Scientist: The target is a 3-hydroxyacyl-ACP dehydratase FabZ family protein from Crossiella equi: MRGRVRLVSATEKDGGGGTAVATMRVAEDEPVFAGHYPNFPIFPGVCLIDAADQSARAVSAERNQVLRAVEKARFLGAVLPGDDLEITLDWTRQDNTWRYSAAVRSPRGEAAKIQLRYTEEPGQ

The starting nanobody, numbered sequentially along its chain, is: EVQLVESGGGLVQAGGSLRLSCAASGSISGVKYTGWYRQAPGKQRVVVASIMGNGVTIYSNSVKGRFTISRDNAKNTVYLQMNSLKPEDTAVYYCWLLDASYRQYWGQGTQVTVSS

A model of the two together, with the target as the first chain:
């Protein structure tokens, strides 16, 4: 995926939670559009999950987190070539578990709501 | 280029089960996502279930709890176990794969028909 998530802002809260905003450009020449049905290129919903995972990893670079589950994935609107996406993260921590809620927005509004669960692995 | 061939579709009564298989012509151990989409007559093709390279599974809400995706990297095969089938599950089911370079590959599809 040529488009990479860029972290715009992040704010940590007491108790290990936080909020963040990230962005991603969906390039018109993304390889995922090749071999798609040529009349209606649509960015796959699983790539929105990948964008949310990239965003969660960007705010957790100091932790050795392992993705354990995609707890929620609702796809609410299409994402098209050339879209600029805004990804808003809100996460909480409970013991060794981190849960991220990601809201993905396109120029047309909400595109997805995704919830990810990670656990922290011991240091290698 | 990866070729995907589905099998296991057919006619089944509501409440029944089917197991779909998708054989890939190349290794699937390095792919980012693989899984299943379906397309009902007159509707858009939509995701049913996917499995990530690290084994994490993703299900649409309409099939969660009824369908189970799995894969066998040694056989380059992806499976979809479909239980408690409903007439609403009637569709052409397509095997799908997203490789490490984010290229998509699709099978030709297998028809699943659930009668009431």
């Amino acid at each position: 995926m040529r488009g990479r998530v860029r972290l715009v802002s992040a704010t940590e809260k007491d108790g290990g939670g936080g909020t963040a905003v990230a962005t991603m450009r969906v390039a018109e020449d993304e390889p995922v559009f090749a071999g798609h049905y040529p009349n209606f290129p649509i960015f796959p919903g699983v790539c929105l999950i990948d964008a949310a995972d990239q965003s969660a990893r960007a705010v957790s670079a100091e932790r050795n987190q392992v993705l354990r589950a995609v707890e929620k994935a609702r796809f609410l609107g299409a994402v098209l070539p050339g879209d600029d996406l805004e990804i808003t993260l809100d996460w909480t921590r409970q013991d060794n578990t981190w849960r991220y809620s990601a809201a993905v927005r396109s120029p047309r509004g909400e595109a997805a709501k995704i919830q990810l669960r990670y656990t922290e692995e011991p240091g290698q | 280029e990866v070729q995907l061939v589905e099998s296991g579709g057919g006619l089944v009564q509501a409440g029944g089960s089917l197991r779909l298989s998708c054989a890939a012509s190349g290794s699937i151990s390095g792919v980012k996502y693989t899984g299943w989409y379906r397309q009902a007559p007159g509707k858009q093709r939509v995701v049913v279930a996917s499995i990530m390279g690290n084994g994490v599974t993703i299900y649409s809400n309409s099939v969660k709890g009824r369908f189970t995706i799995s894969r066998d990297n040694a056989k380059n095969t992806v499976y979809l176990q479909m239980n408690s089938l409903k007439p609403e599950d009637t569709a052409v089911y397509y095997c799908w794969l997203l490789d490490a370079s984010y290229r998509q590959y699709w099978g030709q599809g297998t028809q699943v028909t659930v009668s009431s």

Colleague: Every structure and binding effect we discuss is computed rather than measured.

Scientist: What does Met52→Pro do in the binder's CDR2?

Colleague: It is predicted to be deleterious. Neither version has a reliable placement on the target, so contacts cannot say why. The starting sequence remains the working design.

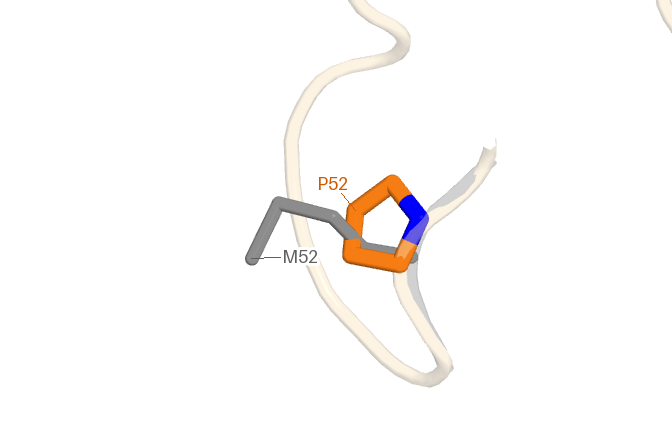
Met52→Pro, with no target residue near enough to draw; close-ups show old side chains in gray, new ones in orange and target residues in blue. Dashes in these pictures mark polar contacts in a single prediction; a bond that most other predictions lack is treated as absent in the text.

Scientist: And Arg103→Lys, in CDR3?

Colleague: Computed binding is essentially unchanged. The positive charge is conserved and the binder still has no settled position, so Arg103 stays.

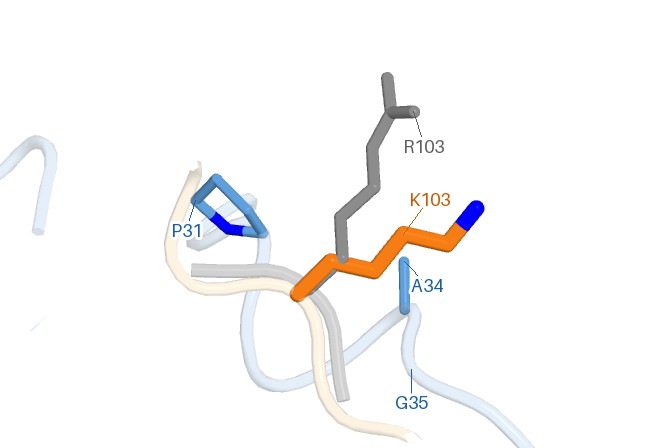
Arg103→Lys, with target Pro31, Ala34 and Gly35.

Scientist: What about Lys32→Glu/Ile58→Asn/Tyr102→Arg, one change in each CDR?

Colleague: That is a predicted loss. It reverses a charge, makes a hydrophobic side chain polar and replaces a ring with a cation, but without a dependable complex I cannot blame any one change.

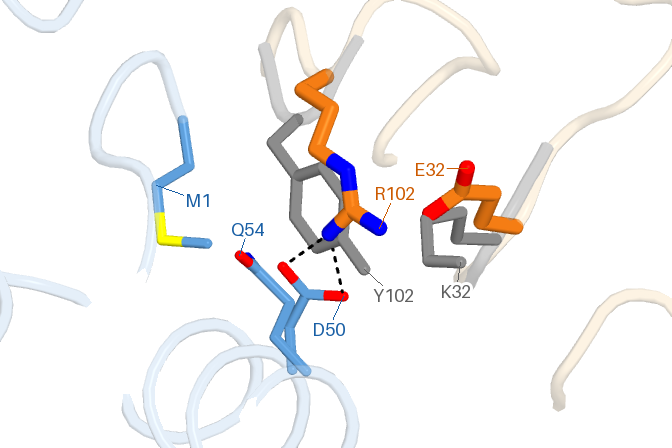
Lys32→Glu and Tyr102→Arg, with target Met1, Asp50 and Gln54.

Scientist: How does Ser50→Asp fare in CDR2?

Colleague: Computed binding goes up, and this mutant becomes the working design. The binder now takes a defined position, with its new Asp50 against target Val46, on a helix. A carboxylate is no obvious partner for valine, so that contact alone does not explain the gain.

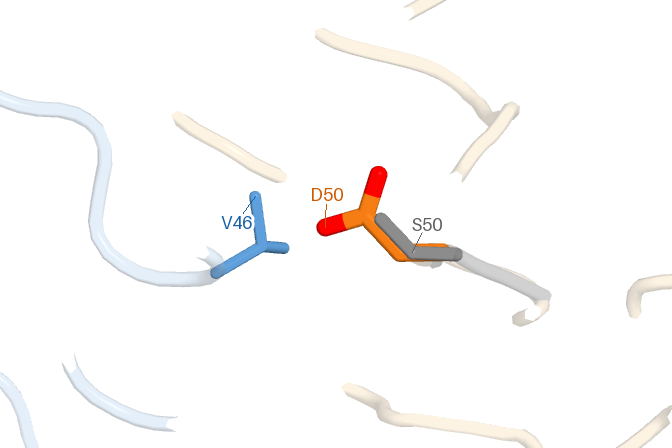
Ser50→Asp, with target Val46.

Scientist: From there, what of Asp50→Arg/Ile58→Phe/Leu98→Phe?

Colleague: A large predicted loss, and the docking becomes uncertain again. Binder Asp50 lay against target Val46, Ile58 against target Ile49 and Val70, and CDR3's Leu98 grazed target Val32, Val46 and Cys47. All three replacements are bulkier, so crowding is plausible, though the charge reversal could also matter.

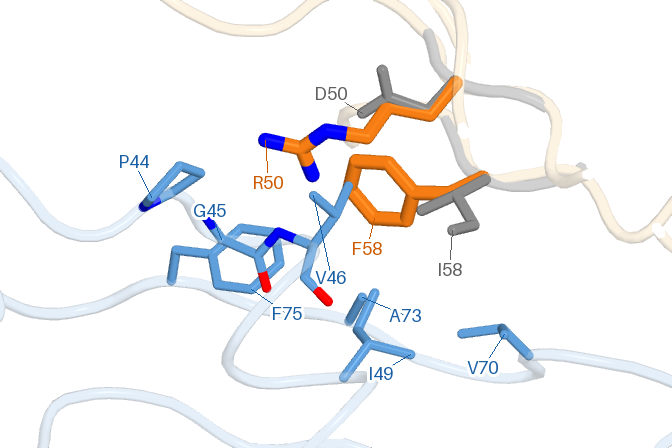
Asp50→Arg and Ile58→Phe, with target residues including Val46, Ile49 and Val70.

Scientist: And Leu98→Ile by itself?

Colleague: It is predicted to be strongly deleterious. The leucine's light contacts with target Val32, Val46 and Cys47 give way to no clear arrangement. Isoleucine is the same size but branches nearer the backbone, which suggests that shape matters here.

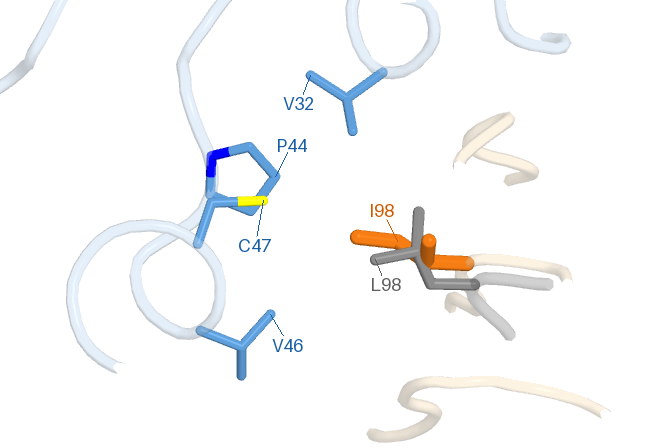
Leu98→Ile, with target Val32, Pro44, Val46 and Cys47.

Scientist: What happens with Trp96→Tyr/Ser101→Thr/Tyr102→Lys, all in CDR3?

Colleague: The set is predicted to be neutral and is not kept. Tyr96 meets target Val46 as the tryptophan did, while Thr101 loses serine's faint contact with target Pro31. Lys102 still touches target Met1, but trades tyrosine's hydrogen bonds to target Asp50 and the Val32 backbone for a salt bridge to that Asp50.

Binder Lys32 also pairs with target Asp50, and binder Tyr37 gains contact with target Pro44 and a hydrogen bond to the Gly45 backbone. These gains and losses may cancel.

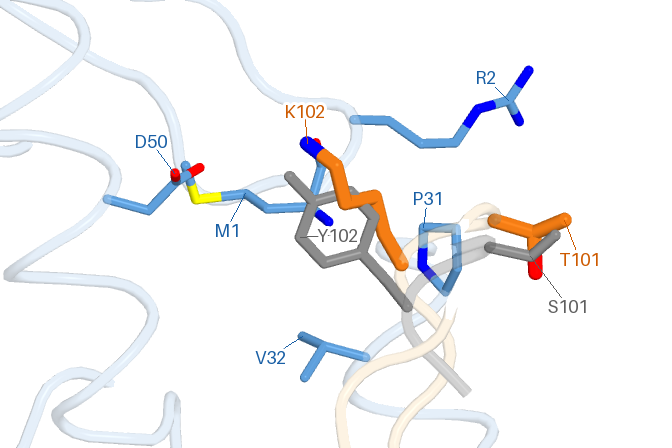
Ser101→Thr and Tyr102→Lys, with target Met1, Pro31, Val32 and Asp50.

Scientist: What about Thr57→Tyr/Ile58→Val/Tyr102→Phe?

Colleague: Computed binding goes down sharply, and the complex is no longer well defined. CDR2's Thr57 had no consistent contact. Valine offers target Ile49 and Val70 less surface than Ile58 did, and phenylalanine lacks the hydroxyl that Tyr102 gave target Asp50. Either could contribute, as could the new bulk at 57.

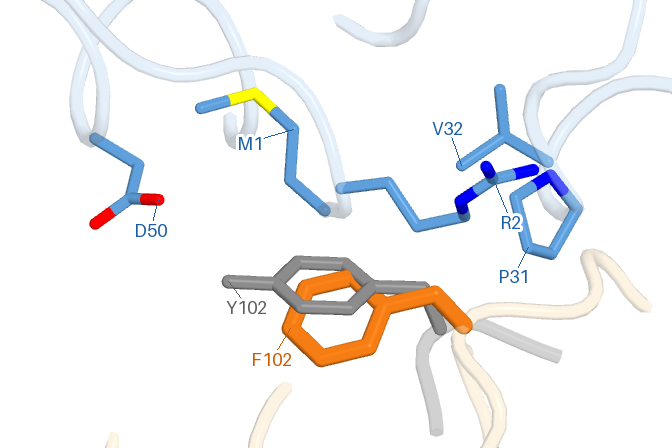
Tyr102→Phe, with target Met1, Val32 and Asp50.

Scientist: How does Ile58→Leu compare with the working design?

Colleague: It gives a predicted loss. Ile58 spans target Ile49 on the helix and Val70 on a strand, whereas the leucine mutant has no trustworthy placement. Both residues are hydrophobic, so isoleucine's branching probably fits this patch better.

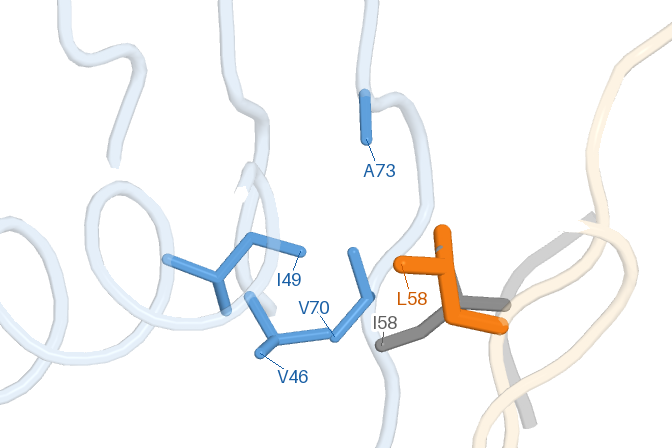
Ile58→Leu, with target Val46, Ile49, Val70 and Ala73.

Scientist: In CDR1, what does Tyr33→Leu do?

Colleague: It is predicted to be highly deleterious. Tyr33 rested on target Val46 and hydrogen-bonded to its backbone, and with leucine the binder has no settled position. The ring and the hydroxyl go together, so this mutant cannot tell us which matters.

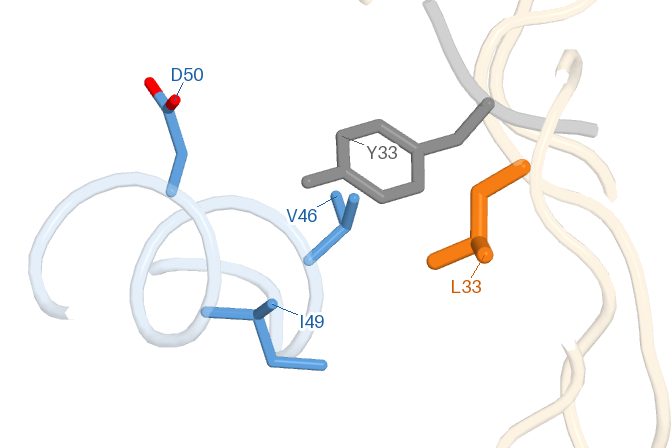
Tyr33→Leu, with target Val46, Ile49 and Asp50.

Scientist: And Tyr33→Ala/Ile58→Thr/Tyr105→Leu?

Colleague: Computed binding goes down, again without a dependable complex. Alanine removes the ring that met target Val46, and threonine brings a polar group to the site facing target Ile49 and Val70. CDR3's Tyr105 had no lasting contact, so I suspect the first two, though none is isolated.

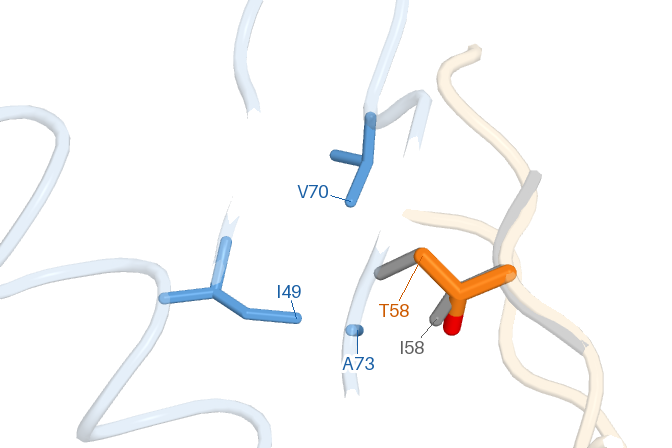
Ile58→Thr, with target Ile49, Val70 and Ala73.

Scientist: What does Tyr105→Glu do alone?

Colleague: It is predicted to be neutral. Neither side chain steadily engages the target, which probably explains why such different chemistry is tolerated. The working design keeps its tyrosine.

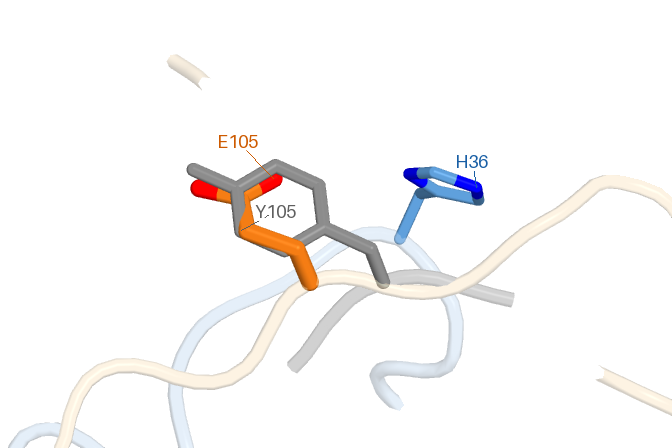
Tyr105→Glu, with target His36.

Scientist: What about Val56→Trp, in CDR2?

Colleague: The predicted loss is large. Val56 sat against Ala69 on the target's strand, and with tryptophan the placement becomes unreliable. The indole may be too big to lie there.

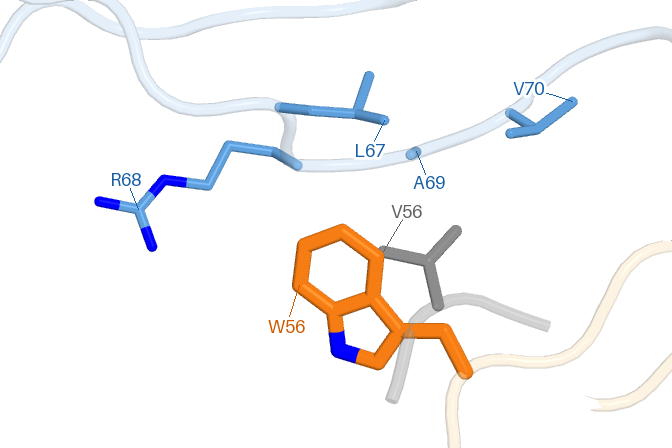
Val56→Trp, with target Leu67, Arg68, Ala69 and Val70.

Scientist: And Tyr33→Phe?

Colleague: The predicted gain is large, making this the working design. The hydrogen bond to the target's Val46 backbone disappears, but the ring stays against Val46 and now also meets target Asp50. Binder Val56 picks up target Leu67 too. Taken with the leucine result, this suggests that the ring is what counts, and that it seats better without the hydroxyl.

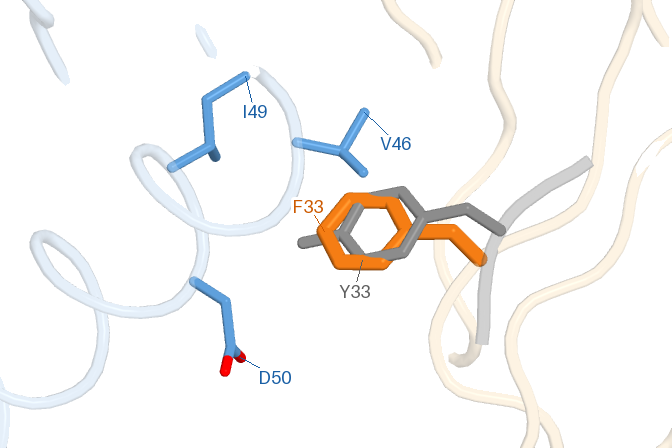
Tyr33→Phe, with target Val46, Ile49 and Asp50.

Scientist: On that background, how does Tyr102→His fare?

Colleague: Computed binding drops steeply. Histidine keeps the backbone hydrogen bond with target Val32, still touches target Met1 and adds a hydrogen bond to Met1's backbone. But it loses contact with target Arg2, and both contact and hydrogen bond with target Asp50. Lysine reached that aspartate in the earlier neutral mutant, so histidine may simply be too short.

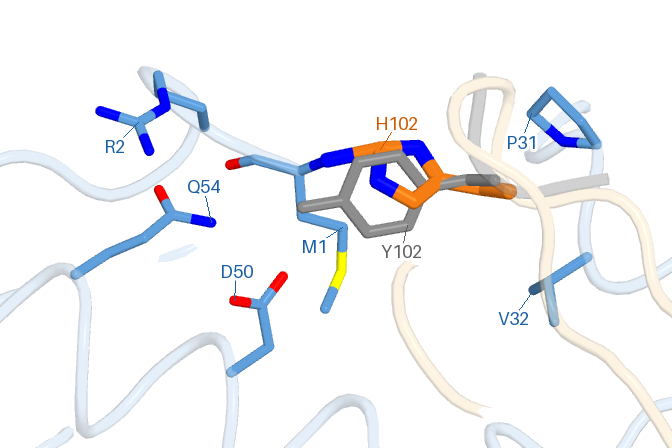
Tyr102→His, with target Met1, Arg2, Val32 and Asp50.

Scientist: What comes of Gly53→Lys/Trp96→Tyr/Gln104→Ile?

Colleague: The combination is predicted to be strongly beneficial, and all three changes enter the working design. Position 53, in CDR2, has no regular contact before or after, and Tyr96 only brushes the target Val46 that tryptophan lay against. In CDR3, Gln104 touched target Val32 and His36, hydrogen-bonding to the former's backbone and to the latter. Ile104 gives up those bonds but nestles against Val32, Gly35 and His36. Binder Arg45 loses contact with target Tyr37.

Nonpolar packing at 104 is a plausible source of the gain, but no mutant isolates it.

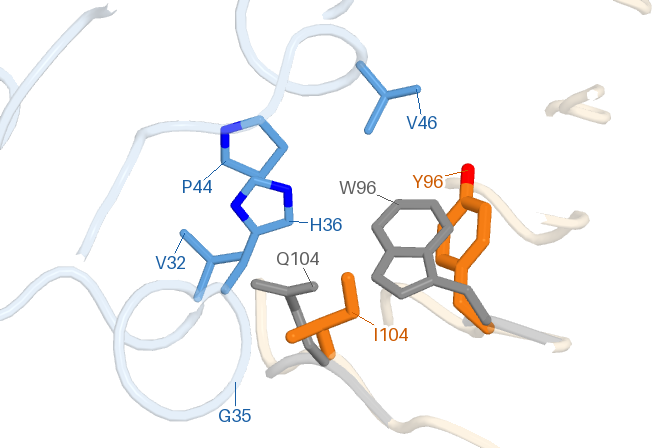
Trp96→Tyr and Gln104→Ile, with target Val32, Gly35, His36 and Val46.

Scientist: And Val56→Pro?

Colleague: That is predicted to be deleterious, so valine stays. Proline touches the same target residues, Leu67, Arg68 and Ala69. Binder Phe33 and Met52 even gain contact with target Ile49, and Tyr102 with target Pro31. The contacts do not explain the loss, though proline might strain CDR2's backbone.

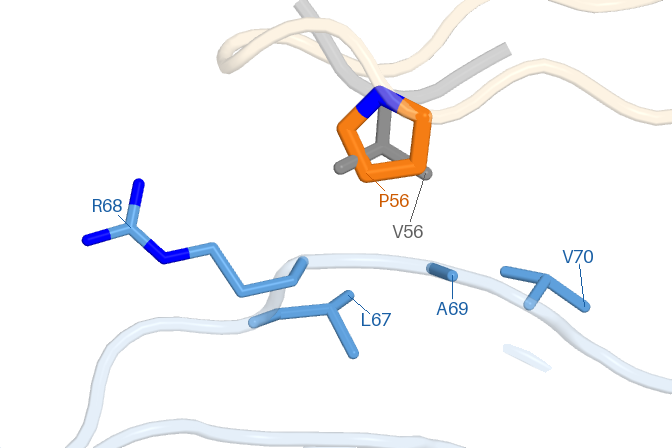
Val56→Pro, with target Leu67, Arg68, Ala69 and Val70.

Scientist: Which design comes out best overall?

Colleague: The one carrying Tyr33→Phe/Ser50→Asp/Gly53→Lys/Trp96→Tyr/Gln104→Ile, with a large predicted gain over the start and a confidently modelled interface. Its sequence is: EVQLVESGGGLVQAGGSLRLSCAASGSISGVKFTGWYRQAPGKQRVVVADIMKNGVTIYSNSVKGRFTISRDNAKNTVYLQMNSLKPEDTAVYYCYLLDASYRIYWGQGTQVTVSS

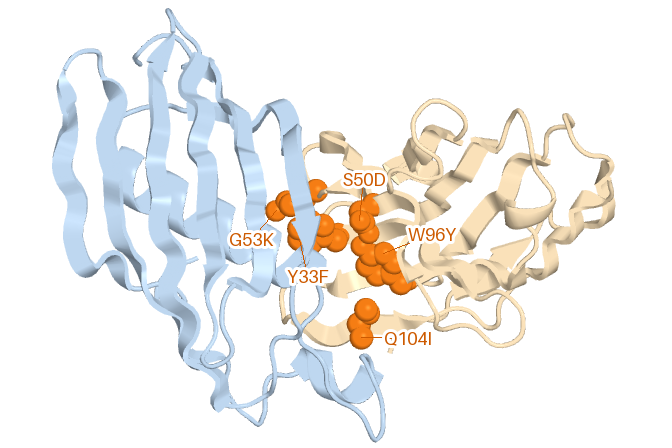
The whole final complex, with the target in pale blue, the binder in pale orange and side chains that differ from the start as orange spheres.

Scientist: So what does this target want from a binder?

Colleague: The predictions favor closely fitted nonpolar side chains, with polar partners for target Asp50. At the helix bearing target Val46, they favor phenylalanine at binder position 33 and aspartate at 50, though the reason for the aspartate is unclear. Target Asp50 takes a salt bridge from Lys32 and a hydrogen bond from Tyr102, whose backbone also pairs with target Val32.

Along the target's strand from Leu67 to Val70, the modelled interface uses binder Met52, Val56 and Ile58. On the other side, Leu98 and Ile104 meet target Val32, with Ile104 extending to Gly35 and His36. Framework Trp106 hydrogen-bonds to the target's Gly35 backbone and rests on its Tyr37.

The predictions argue against leucine at 33, tryptophan or proline at 56, and histidine at 102. Position 105 tolerates glutamate, but at 58 and 98 even swapping isoleucine and leucine lowers computed binding, so shape appears to matter as much as hydrophobicity.